The target is the CdiI immunity protein domain-containing protein from Enterobacterales: MFIVYLWDKVVGESITALEDFPGNESFLIRDDRCRYPLLSELSNCDMEIFSDEQLGELREEISNLMRYELSGQDVQDYLLSVIALIDQADSDSKSILFSPF

The starting binder is a nanobody: QVQLVESGGGSVQAGGSLRLSCAASGSIFNAYMLAWFRQAPGKGREGVAVIGNSAYYGDAVKGRFTISQDNAKNTLYLQMNSLKPEDTAMYYCAAFIFVRDSNGRERYTPESYWGQGTQVTVSS

The predicted pose of the binder on its target:
């Protein structure tokens, strides 16, 4: 399971975290590097930080997951919460951290 | 350049305690974050604890395990209390370090560096 944080990269601290969504790695990790260059970098064994111009790109990749790849109300609601967190990170000049803890 | 060596693993009865150490050579004190991961037989590697400015724990170990570091000794620790059979795994030390690529550009996310692991076995 990934924990998704609003992350202060300069301090190295969590500002907030999304609610747990067990099994979210199954739909967040993508194999298609052409369509999902950022989400294809995710790994169960690593931490991934997205910042600055990457936030707009990440938002678009999450939107494409919702539009083309996934169904189910709980997954859609979760991905909407990821988008909201990305928008907050962009507004506050912070980062998004995908972490296995 | 960064080398990590774990120690302190072994066999212990359920309810017991162990302290793992991770000795670093090189610039580990420049790491953005330091972590412990574990891998049980037939399972994927999972995060146990991470420390940077603050510490974060996996739900399975929260309240039982404590991550800490001693910069003077260039060493990372994992204090494991109230051990359970499901804690049986190979435990790995990791360092997450921002590096520059061959063009001198700093990467957006840190690189991970790993030790070889130390075995912890908890018997009931």
């Amino acid at each position: 399971m990934f924990i998704v944080y609003l992350w202060d990269k300069v301090v190295g601290e969590s500002i907030t975290a999304l609610e747990d969504f067990p099994g979210n790695e199954s739909f967040l990790i993508r194999d298609d590097r052409c369509r999902y260059p950022l989400l294809s970098e995710l790994s169960n064994c690593d931490m991934e930080i997205f910042s600055d111009e990457q936030l707009g790109e990440l938002r678009e990749e999450i939107s494409n997951l919702m539009r083309y790849e996934l169904s189910g109300q709980d997954v859609q609601d979760y991905l909407l919460s990821v988008i909201a967190l990305i928008d907050q990170a962009d507004s506050d000049s912070k980062s998004i951290l995908f972490s296995p803890f | 350049q960064v080398q990590l060596v774990e120690s302190g693993g072994g066999s212990v009865q359920a309810g017991g305690s162990l302290r793992l150490s991770c000795a670093a050579s090189g610039s580990i004190f420049n790491a953005y974050m330091l972590a412990w991961f574990r891998q049980a037989p037939g399972k994927g590697r999972e995060g146990v604890a991470v420390i940077g400015n603050s510490a974060y724990y996996g739900d399975a170990v929260k309240g039982r395990f404590t991550i800490s570091q001693d910069n003077a000794k260039n060493t990372l620790y994992l204090q494991m209390n109230s051990l359970k059979p499901e804690d049986t795994a190979m435990y790995y030390c990791a360092a997450f370090i921002f590096v520059r690529d061959s063009n001198g550009r700093e990467r957006y996310t840190p690189e991970s560096y790993w030790g070889q692991g130390t075995q912890v076995t908890v018997s009931s």

The target site combines a strand surface (Tyr5, Trp7, Met47, Ile49) with exposed Phe101 and charged residues such as Lys9, Glu13, Glu41 and Asp46. Numbering runs sequentially along each chain, without an antibody scheme. All structures and binding changes here come from a computational model, not from measurement.

In the binder's CDR3, Thr109 lies against target Glu48 and Ile49, hydrogen bonding to the latter's backbone, and Pro110 also touches Ile49. What does Thr109→Leu/Pro110→Ile do?

The predicted loss is large, and no reliable pose emerges. Leucine lacks threonine's hydroxyl, and removing proline may loosen the loop, so either mutation could be responsible.

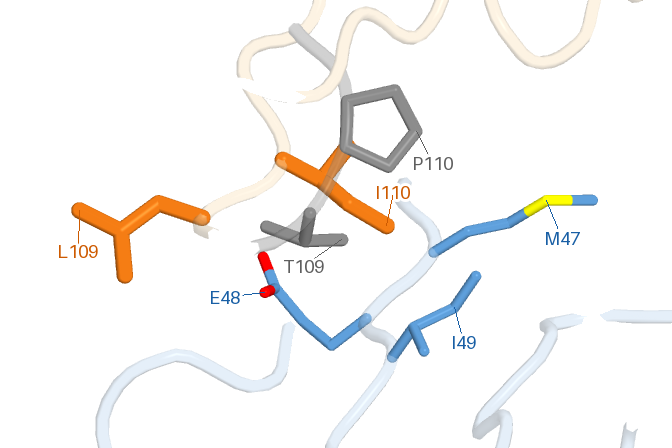
Thr109→Leu/Pro110→Ile beside target Met47, Glu48 and Ile49, with old side chains gray, new ones orange and target residues blue. In every panel, a dashed line is a polar contact in that particular model; the discussion ignores those that don't recur across predictions.

Binder Val50, in CDR2, rests on target Phe101. How does Val50→Ile/Thr109→Lys fare, again replacing the threonine beside target Ile49?

This variant is predicted to bind far worse, with no dependable placement. Lysine might seem suited to nearby acids, but its length may fit poorly where threonine sat. Isoleucine could also crowd target Phe101.

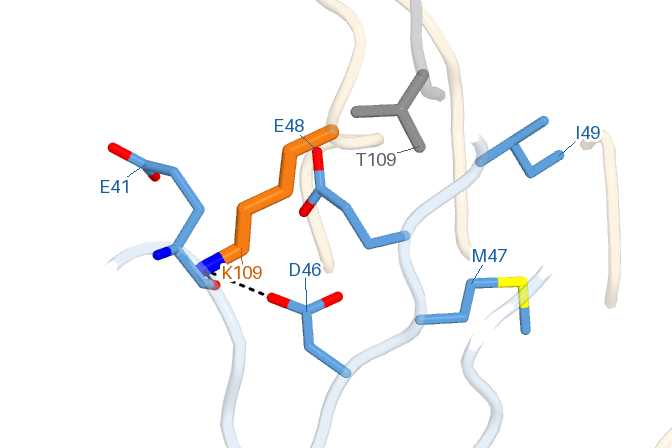
Thr109→Lys near target Glu41, Asp46, Glu48 and Ile49.

In CDR3, Phe98 contacts target Lys9, while Tyr108 hydrogen bonds to Lys9 through its own backbone, bonds to target Glu53 and touches Gln54. What follows from Phe98→Leu/Tyr108→Gln?

The pair is predicted to be severely damaging. The complex cannot be modelled with confidence, perhaps because smaller, flexible side chains replace the broad packing faces of aromatic rings.

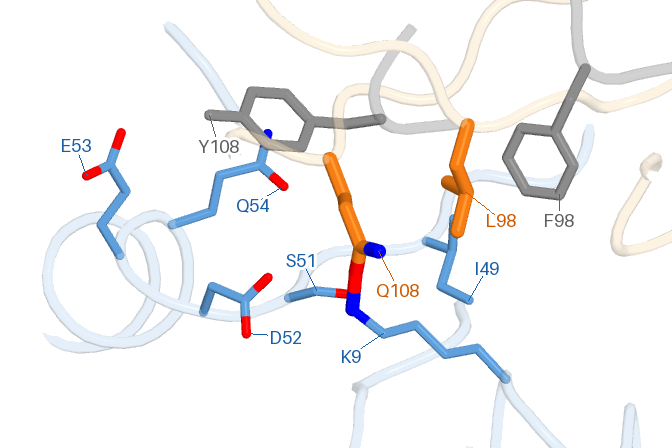
Phe98→Leu/Tyr108→Gln with target Lys9, Ile49, Glu53 and Gln54.

Ser54 in CDR2 hydrogen bonds to target Glu13, and Ile97 in CDR3 has no lasting target contact. What about Ser54→Ala/Ile97→Arg?

A large gain is predicted, and this becomes the running best. Neither new side chain holds a steady contact, but the pose shifts. Binder Asn53 bonds to the target's Val11 backbone, binder Asp59 meets target Met1, and binder Lys62 forms a salt bridge with target Asp20. Binder Tyr32 loses its hydrogen bonds to target Trp7 and Lys9. The benefit seems indirect and cannot be assigned to one mutation.

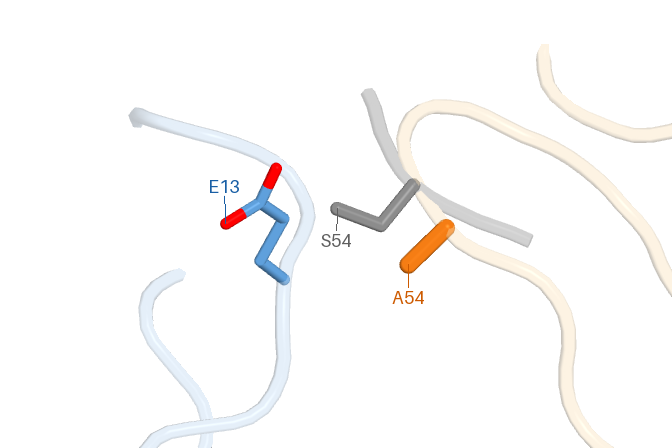
Ser54→Ala beside target Glu13.

In this pose, CDR3's Glu106 forms a salt bridge with target Lys9 and lies against target Ile49, pairing backbone to backbone. With CDR2's Asp59 touching target Met1, how does Asp59→Pro/Glu106→Tyr compare?

It is predicted to bind much worse. Pro59 makes no steady contact, and Tyr106 merely leans on target Lys9. Salt bridges also vanish from binder Lys62 to target Asp20 and from binder Arg105 and Arg107 to target Glu41, suggesting that Glu106 may help position its neighbors.

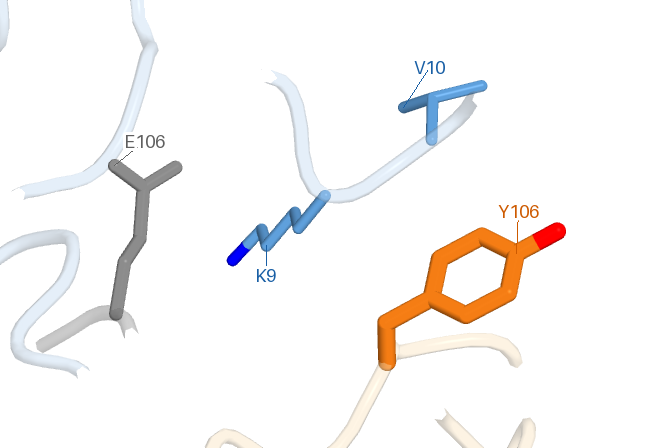
Glu106→Tyr near target Lys9 and Val10, with the old binder laid onto the new pose.

Binder Tyr108 now nestles among target Trp7, Met47, Ile49 and Leu97, hydrogen bonding to Trp7 and pairing backbones with Met47. Binder Thr109 bonds to target Asp46. What is the effect of Tyr108→Arg/Thr109→Val?

The model predicts a heavy loss and settles on no pose. Arginine would bring charge into a largely nonpolar pocket, while valine keeps threonine's shape without its hydroxyl.

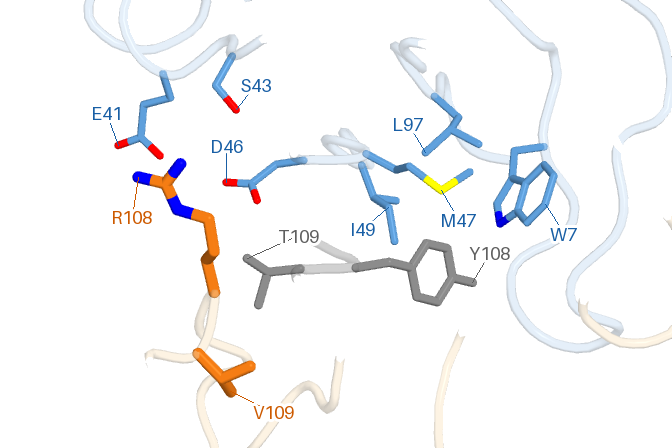
Tyr108→Arg/Thr109→Val among target Trp7, Asp46, Met47 and Ile49, overlaid on the earlier pose.

Gly58 in CDR2 only grazes target Pro100 and Phe101, whereas Glu106 engages target Lys9 and Ile49. What happens with Gly58→Ala/Glu106→Val?

Predicted binding falls sharply, leaving the placement uncertain. Valine cannot form the salt bridge, a plausible cause, though alanine might also disturb a backbone shape that needs glycine.

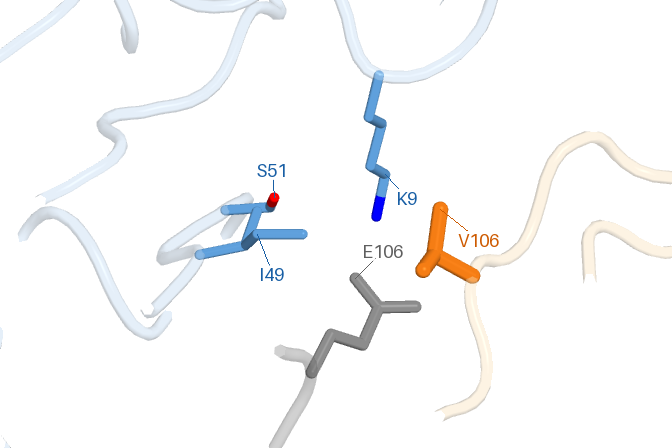
Glu106→Val near target Lys9, Ile49 and Ser51, overlaid on the earlier pose.

CDR3's Arg105 lies along target Leu38 and pairs with target Glu41. How does Gly58→Lys/Arg105→Gln do, also changing the glycine near target Phe101?

It is predicted to be highly damaging, without a convincing pose. Glutamine remains polar but lacks the charge that complements Glu41. Lysine at 58 may also be too bulky.

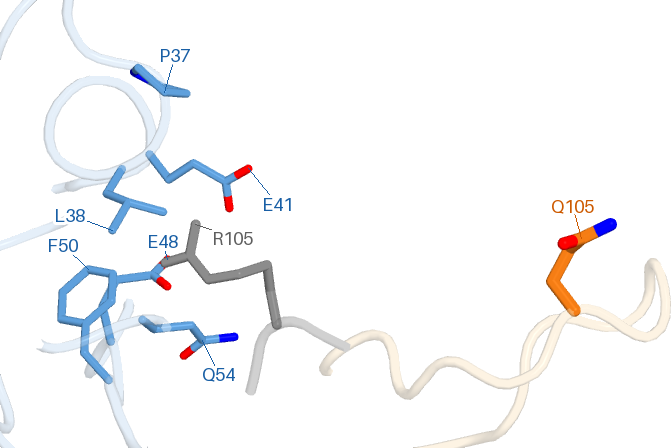
Arg105→Gln near target Leu38, Glu41 and Glu48, overlaid on the earlier pose.

Binder Glu106 pairs with target Lys9, and binder Tyr108 bonds to target Trp7. Where does Glu106→Val/Tyr108→Phe land?

Far below the running best in predicted binding, with no trustworthy pose. Phenylalanine keeps the ring and drops only the hydroxyl. Valine at 106 also appeared in an earlier loss, so this result need not mean the hydroxyl matters.

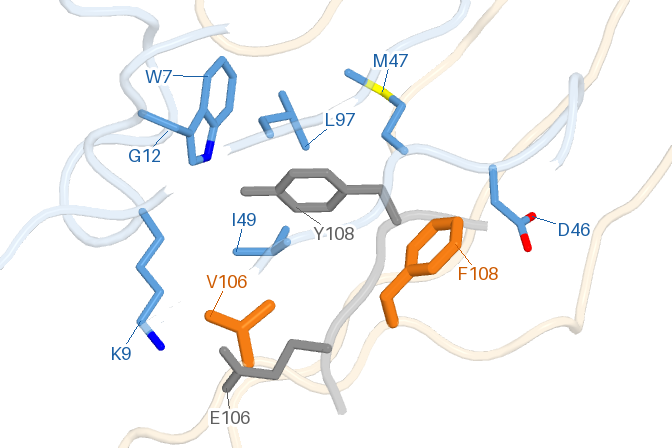
Glu106→Val/Tyr108→Phe among target Trp7, Lys9, Met47 and Ile49, overlaid on the earlier pose.

Ala35 in CDR1 touches target Phe101, and Tyr108 covers target Met47 and Ile49. What comes of Ala35→Gly/Tyr108→Lys?

A large loss is predicted, and the binder finds no clear position. Glycine removes the methyl group facing Phe101, while lysine probably replaces a pocket-filling ring poorly.

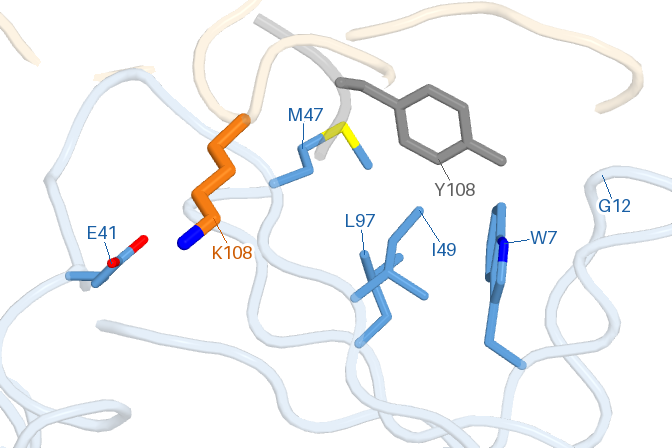
Tyr108→Lys among target Trp7, Met47, Ile49 and Leu97, overlaid on the earlier pose.

In CDR1, Ala31 makes no steady contact and Met33 lies on target Trp7 and Met47. How does Ala31→Asp/Met33→Leu perform?

The variant is predicted to bind far worse and yields no reliable complex. Branched leucine may fit less well than flexible methionine, or aspartate may be unwelcome near an acid-rich target.

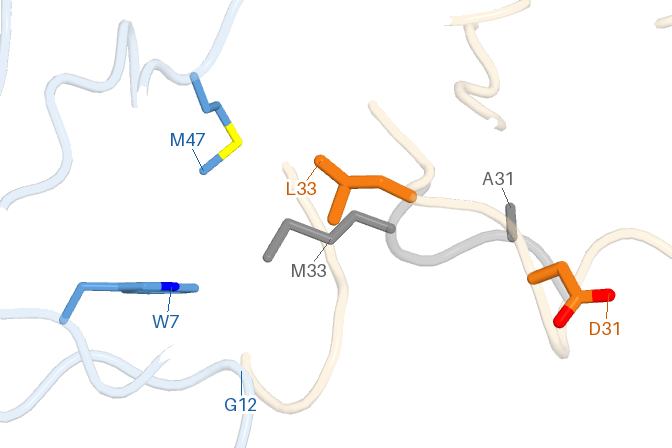
Ala31→Asp/Met33→Leu near target Trp7, Gly12 and Met47, overlaid on the earlier pose.

Binder Glu106 and Tyr108 pair with the backbones of target Ile49 and Met47, respectively. What does Glu106→Asp/Tyr108→His change?

Here the predicted loss is large. The pose shifts: Asp106 keeps the salt bridge to target Lys9 but bonds to target Gln54 and approaches the like charge of target Asp52. His108 takes over the Ile49 backbone pairing and touches target Glu41 and Phe50. The loop appears to slip out of register, so preserving charge and a ring is not enough.

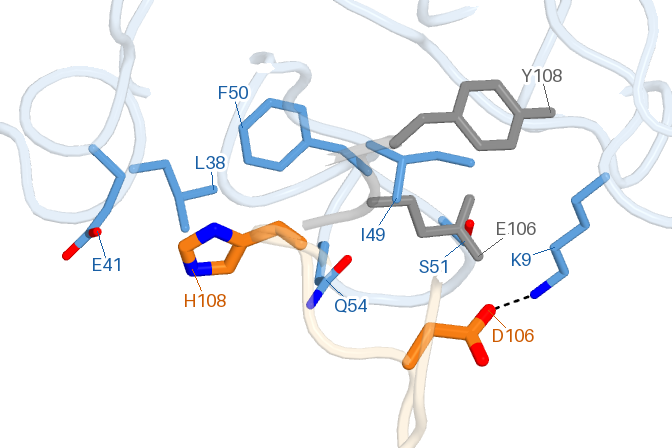
Glu106→Asp/Tyr108→His near target Lys9, Glu41, Ile49 and Phe50, with the old binder laid onto the new pose.

Tyr56 in CDR2 spans target Tyr5, Trp7, Ser14 and Phe101 and hydrogen bonds to Ser14, while Asp59 touches target Met1. What results from Tyr56→Val/Asp59→Ser?

The pair is predicted to be tolerated, about level with the running best, which stays. Val56 retains only target Phe101, Ser59 brushes target Met1 and Asp20, and binder Lys62 loses its salt bridge. New packing may compensate: binder Phe37, Arg45 and Val50 meet target Pro100, Cys45 and Met47, respectively.

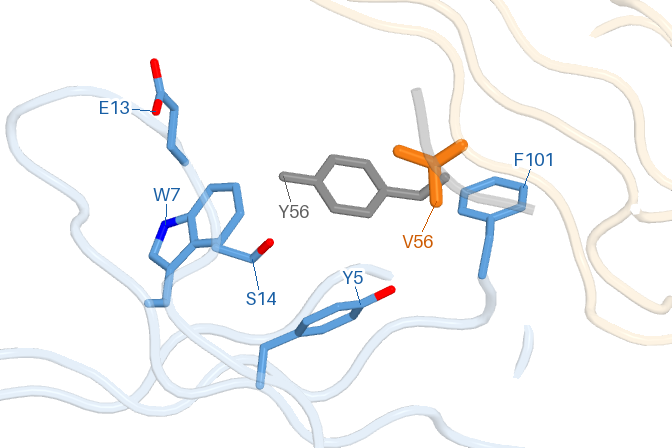
Tyr56→Val beside target Tyr5, Trp7, Ser14 and Phe101.

In CDR3, Phe96 contacts target Met47 and Phe101, while Arg107 forms salt bridges with target Glu41 and Glu48 and lies against Asp46. How does Phe96→Leu/Arg107→Gly fare?

It is predicted to be very damaging, with the pose unresolved. Leucine stays hydrophobic, so the likelier culprit is glycine, which removes the charge facing this acidic patch and adds flexibility.

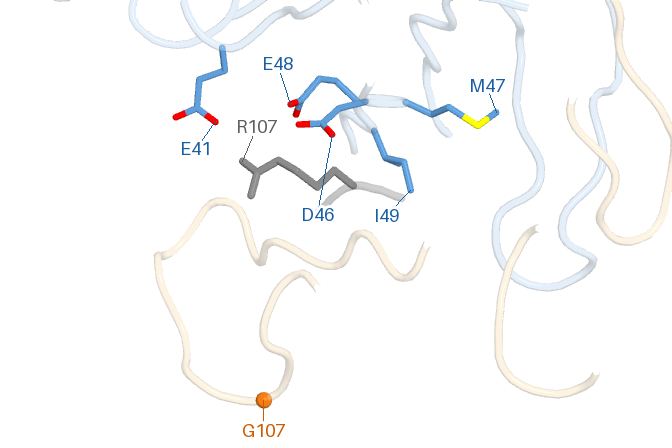
Arg107→Gly near target Glu41, Asp46 and Glu48, overlaid on the earlier pose.

Leu34 in CDR1 has no steady target contact, and Phe96 sits against target Met47 and Phe101. What does Leu34→Met/Phe96→Met bring?

This is predicted to be advantageous and becomes the running best, retaining Ala54 and Arg97. Met34 makes no steady contact, and Met96 keeps only target Met47, which binder Val50 now also reaches. Some contacts disappear, including those of binder Met33 and Tyr108 with target Trp7. Flexible methionine may let the surfaces settle better, but the contacts do not clearly explain the gain.

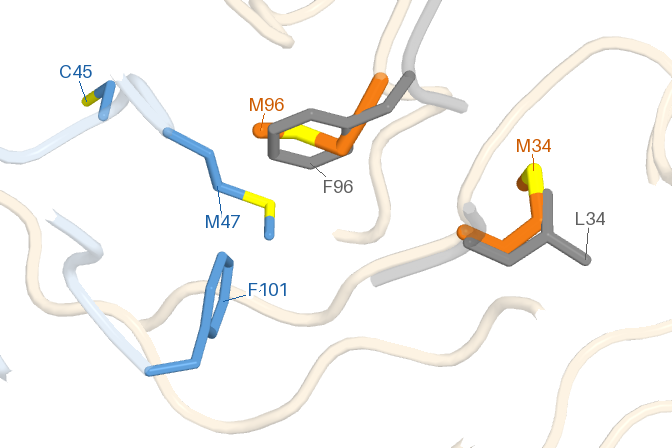
Leu34→Met/Phe96→Met near target Cys45, Met47 and Phe101.

Binder Tyr56 still spans target Tyr5, Trp7, Ser14 and Phe101, and Tyr108 covers target Met47 and Ile49. What follows from Tyr56→Arg/Tyr108→Asp?

A steep predicted loss, with no credible pose. Both mutations put charge against mostly nonpolar surfaces. Since a variant with valine at 56 was tolerated, losing that ring alone is an unlikely explanation.

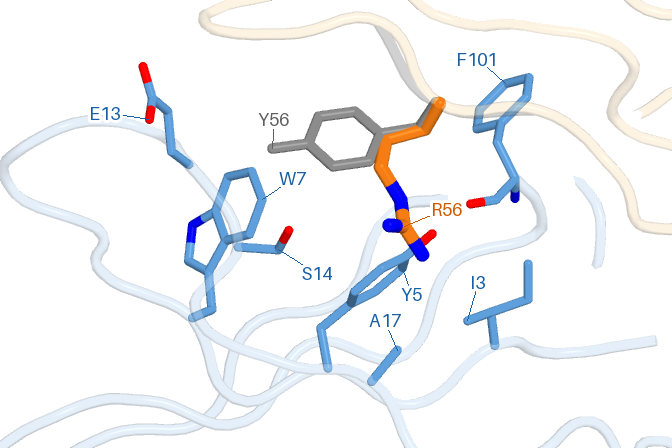
Tyr56→Arg near target Tyr5, Trp7, Ser14 and Phe101, overlaid on the earlier pose.

Binder Ala35 touches target Phe101, and binder Val50 contacts both it and target Met47. How does Ala35→Gly/Val50→Glu compare?

It is predicted to bind much worse, and its placement is unreliable. Glutamate would probably be costly to bury on this hydrophobic patch, while glycine removes packing.

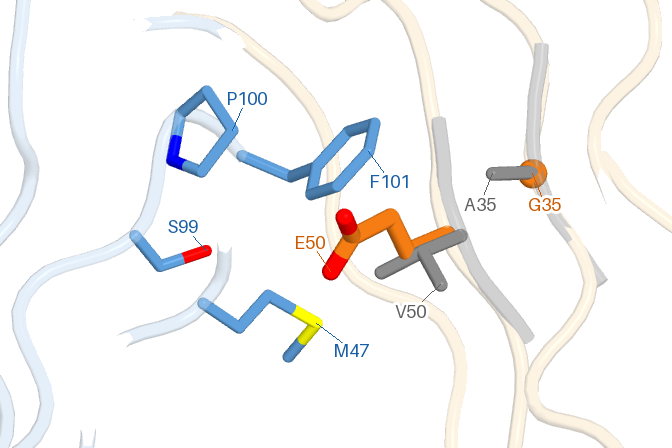
Ala35→Gly/Val50→Glu near target Met47, Pro100 and Phe101, overlaid on the earlier pose.

The best design overall carries Leu34→Met/Ser54→Ala/Phe96→Met/Ile97→Arg. It has a confidently modelled interface and is predicted to bind far better than the start: QVQLVESGGGSVQAGGSLRLSCAASGSIFNAYMMAWFRQAPGKGREGVAVIGNAAYYGDAVKGRFTISQDNAKNTLYLQMNSLKPEDTAMYYCAAMRFVRDSNGRERYTPESYWGQGTQVTVSS

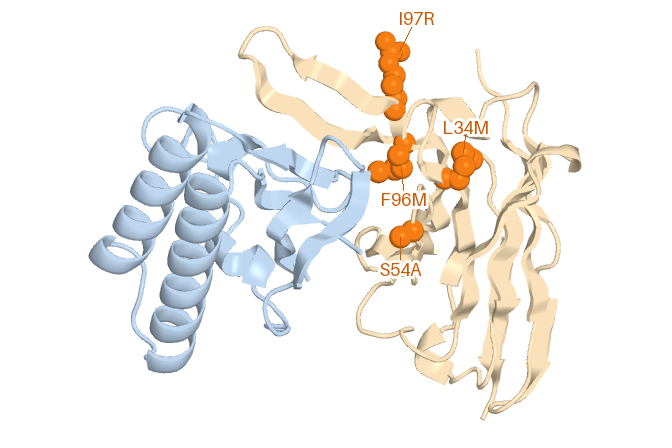
The final complex, with the target pale blue, the binder pale orange and side chains that differ from the start as orange spheres.

Because mutations came in pairs, single-position lessons remain inferences. The predictions favor nonpolar binder side chains over target Met47 and Phe101, supplied by Met33, Ala35, Phe37, Val50 and Met96. They also favor an intact CDR3 stretch: Arg105 and Arg107 facing target Glu41 and its acidic neighbors, Glu106 meeting target Lys9, Tyr108 covering target Met47 and Ile49 while pairing backbones with Met47, and Thr109 bonding to target Asp46. Binder positions 56 and 59 appear more forgiving, accepting valine and serine together. The predictions argue against burying charge at 50, 56 or 108, stripping charge from 105 to 107, or assuming that similar side chains will preserve the loop's register.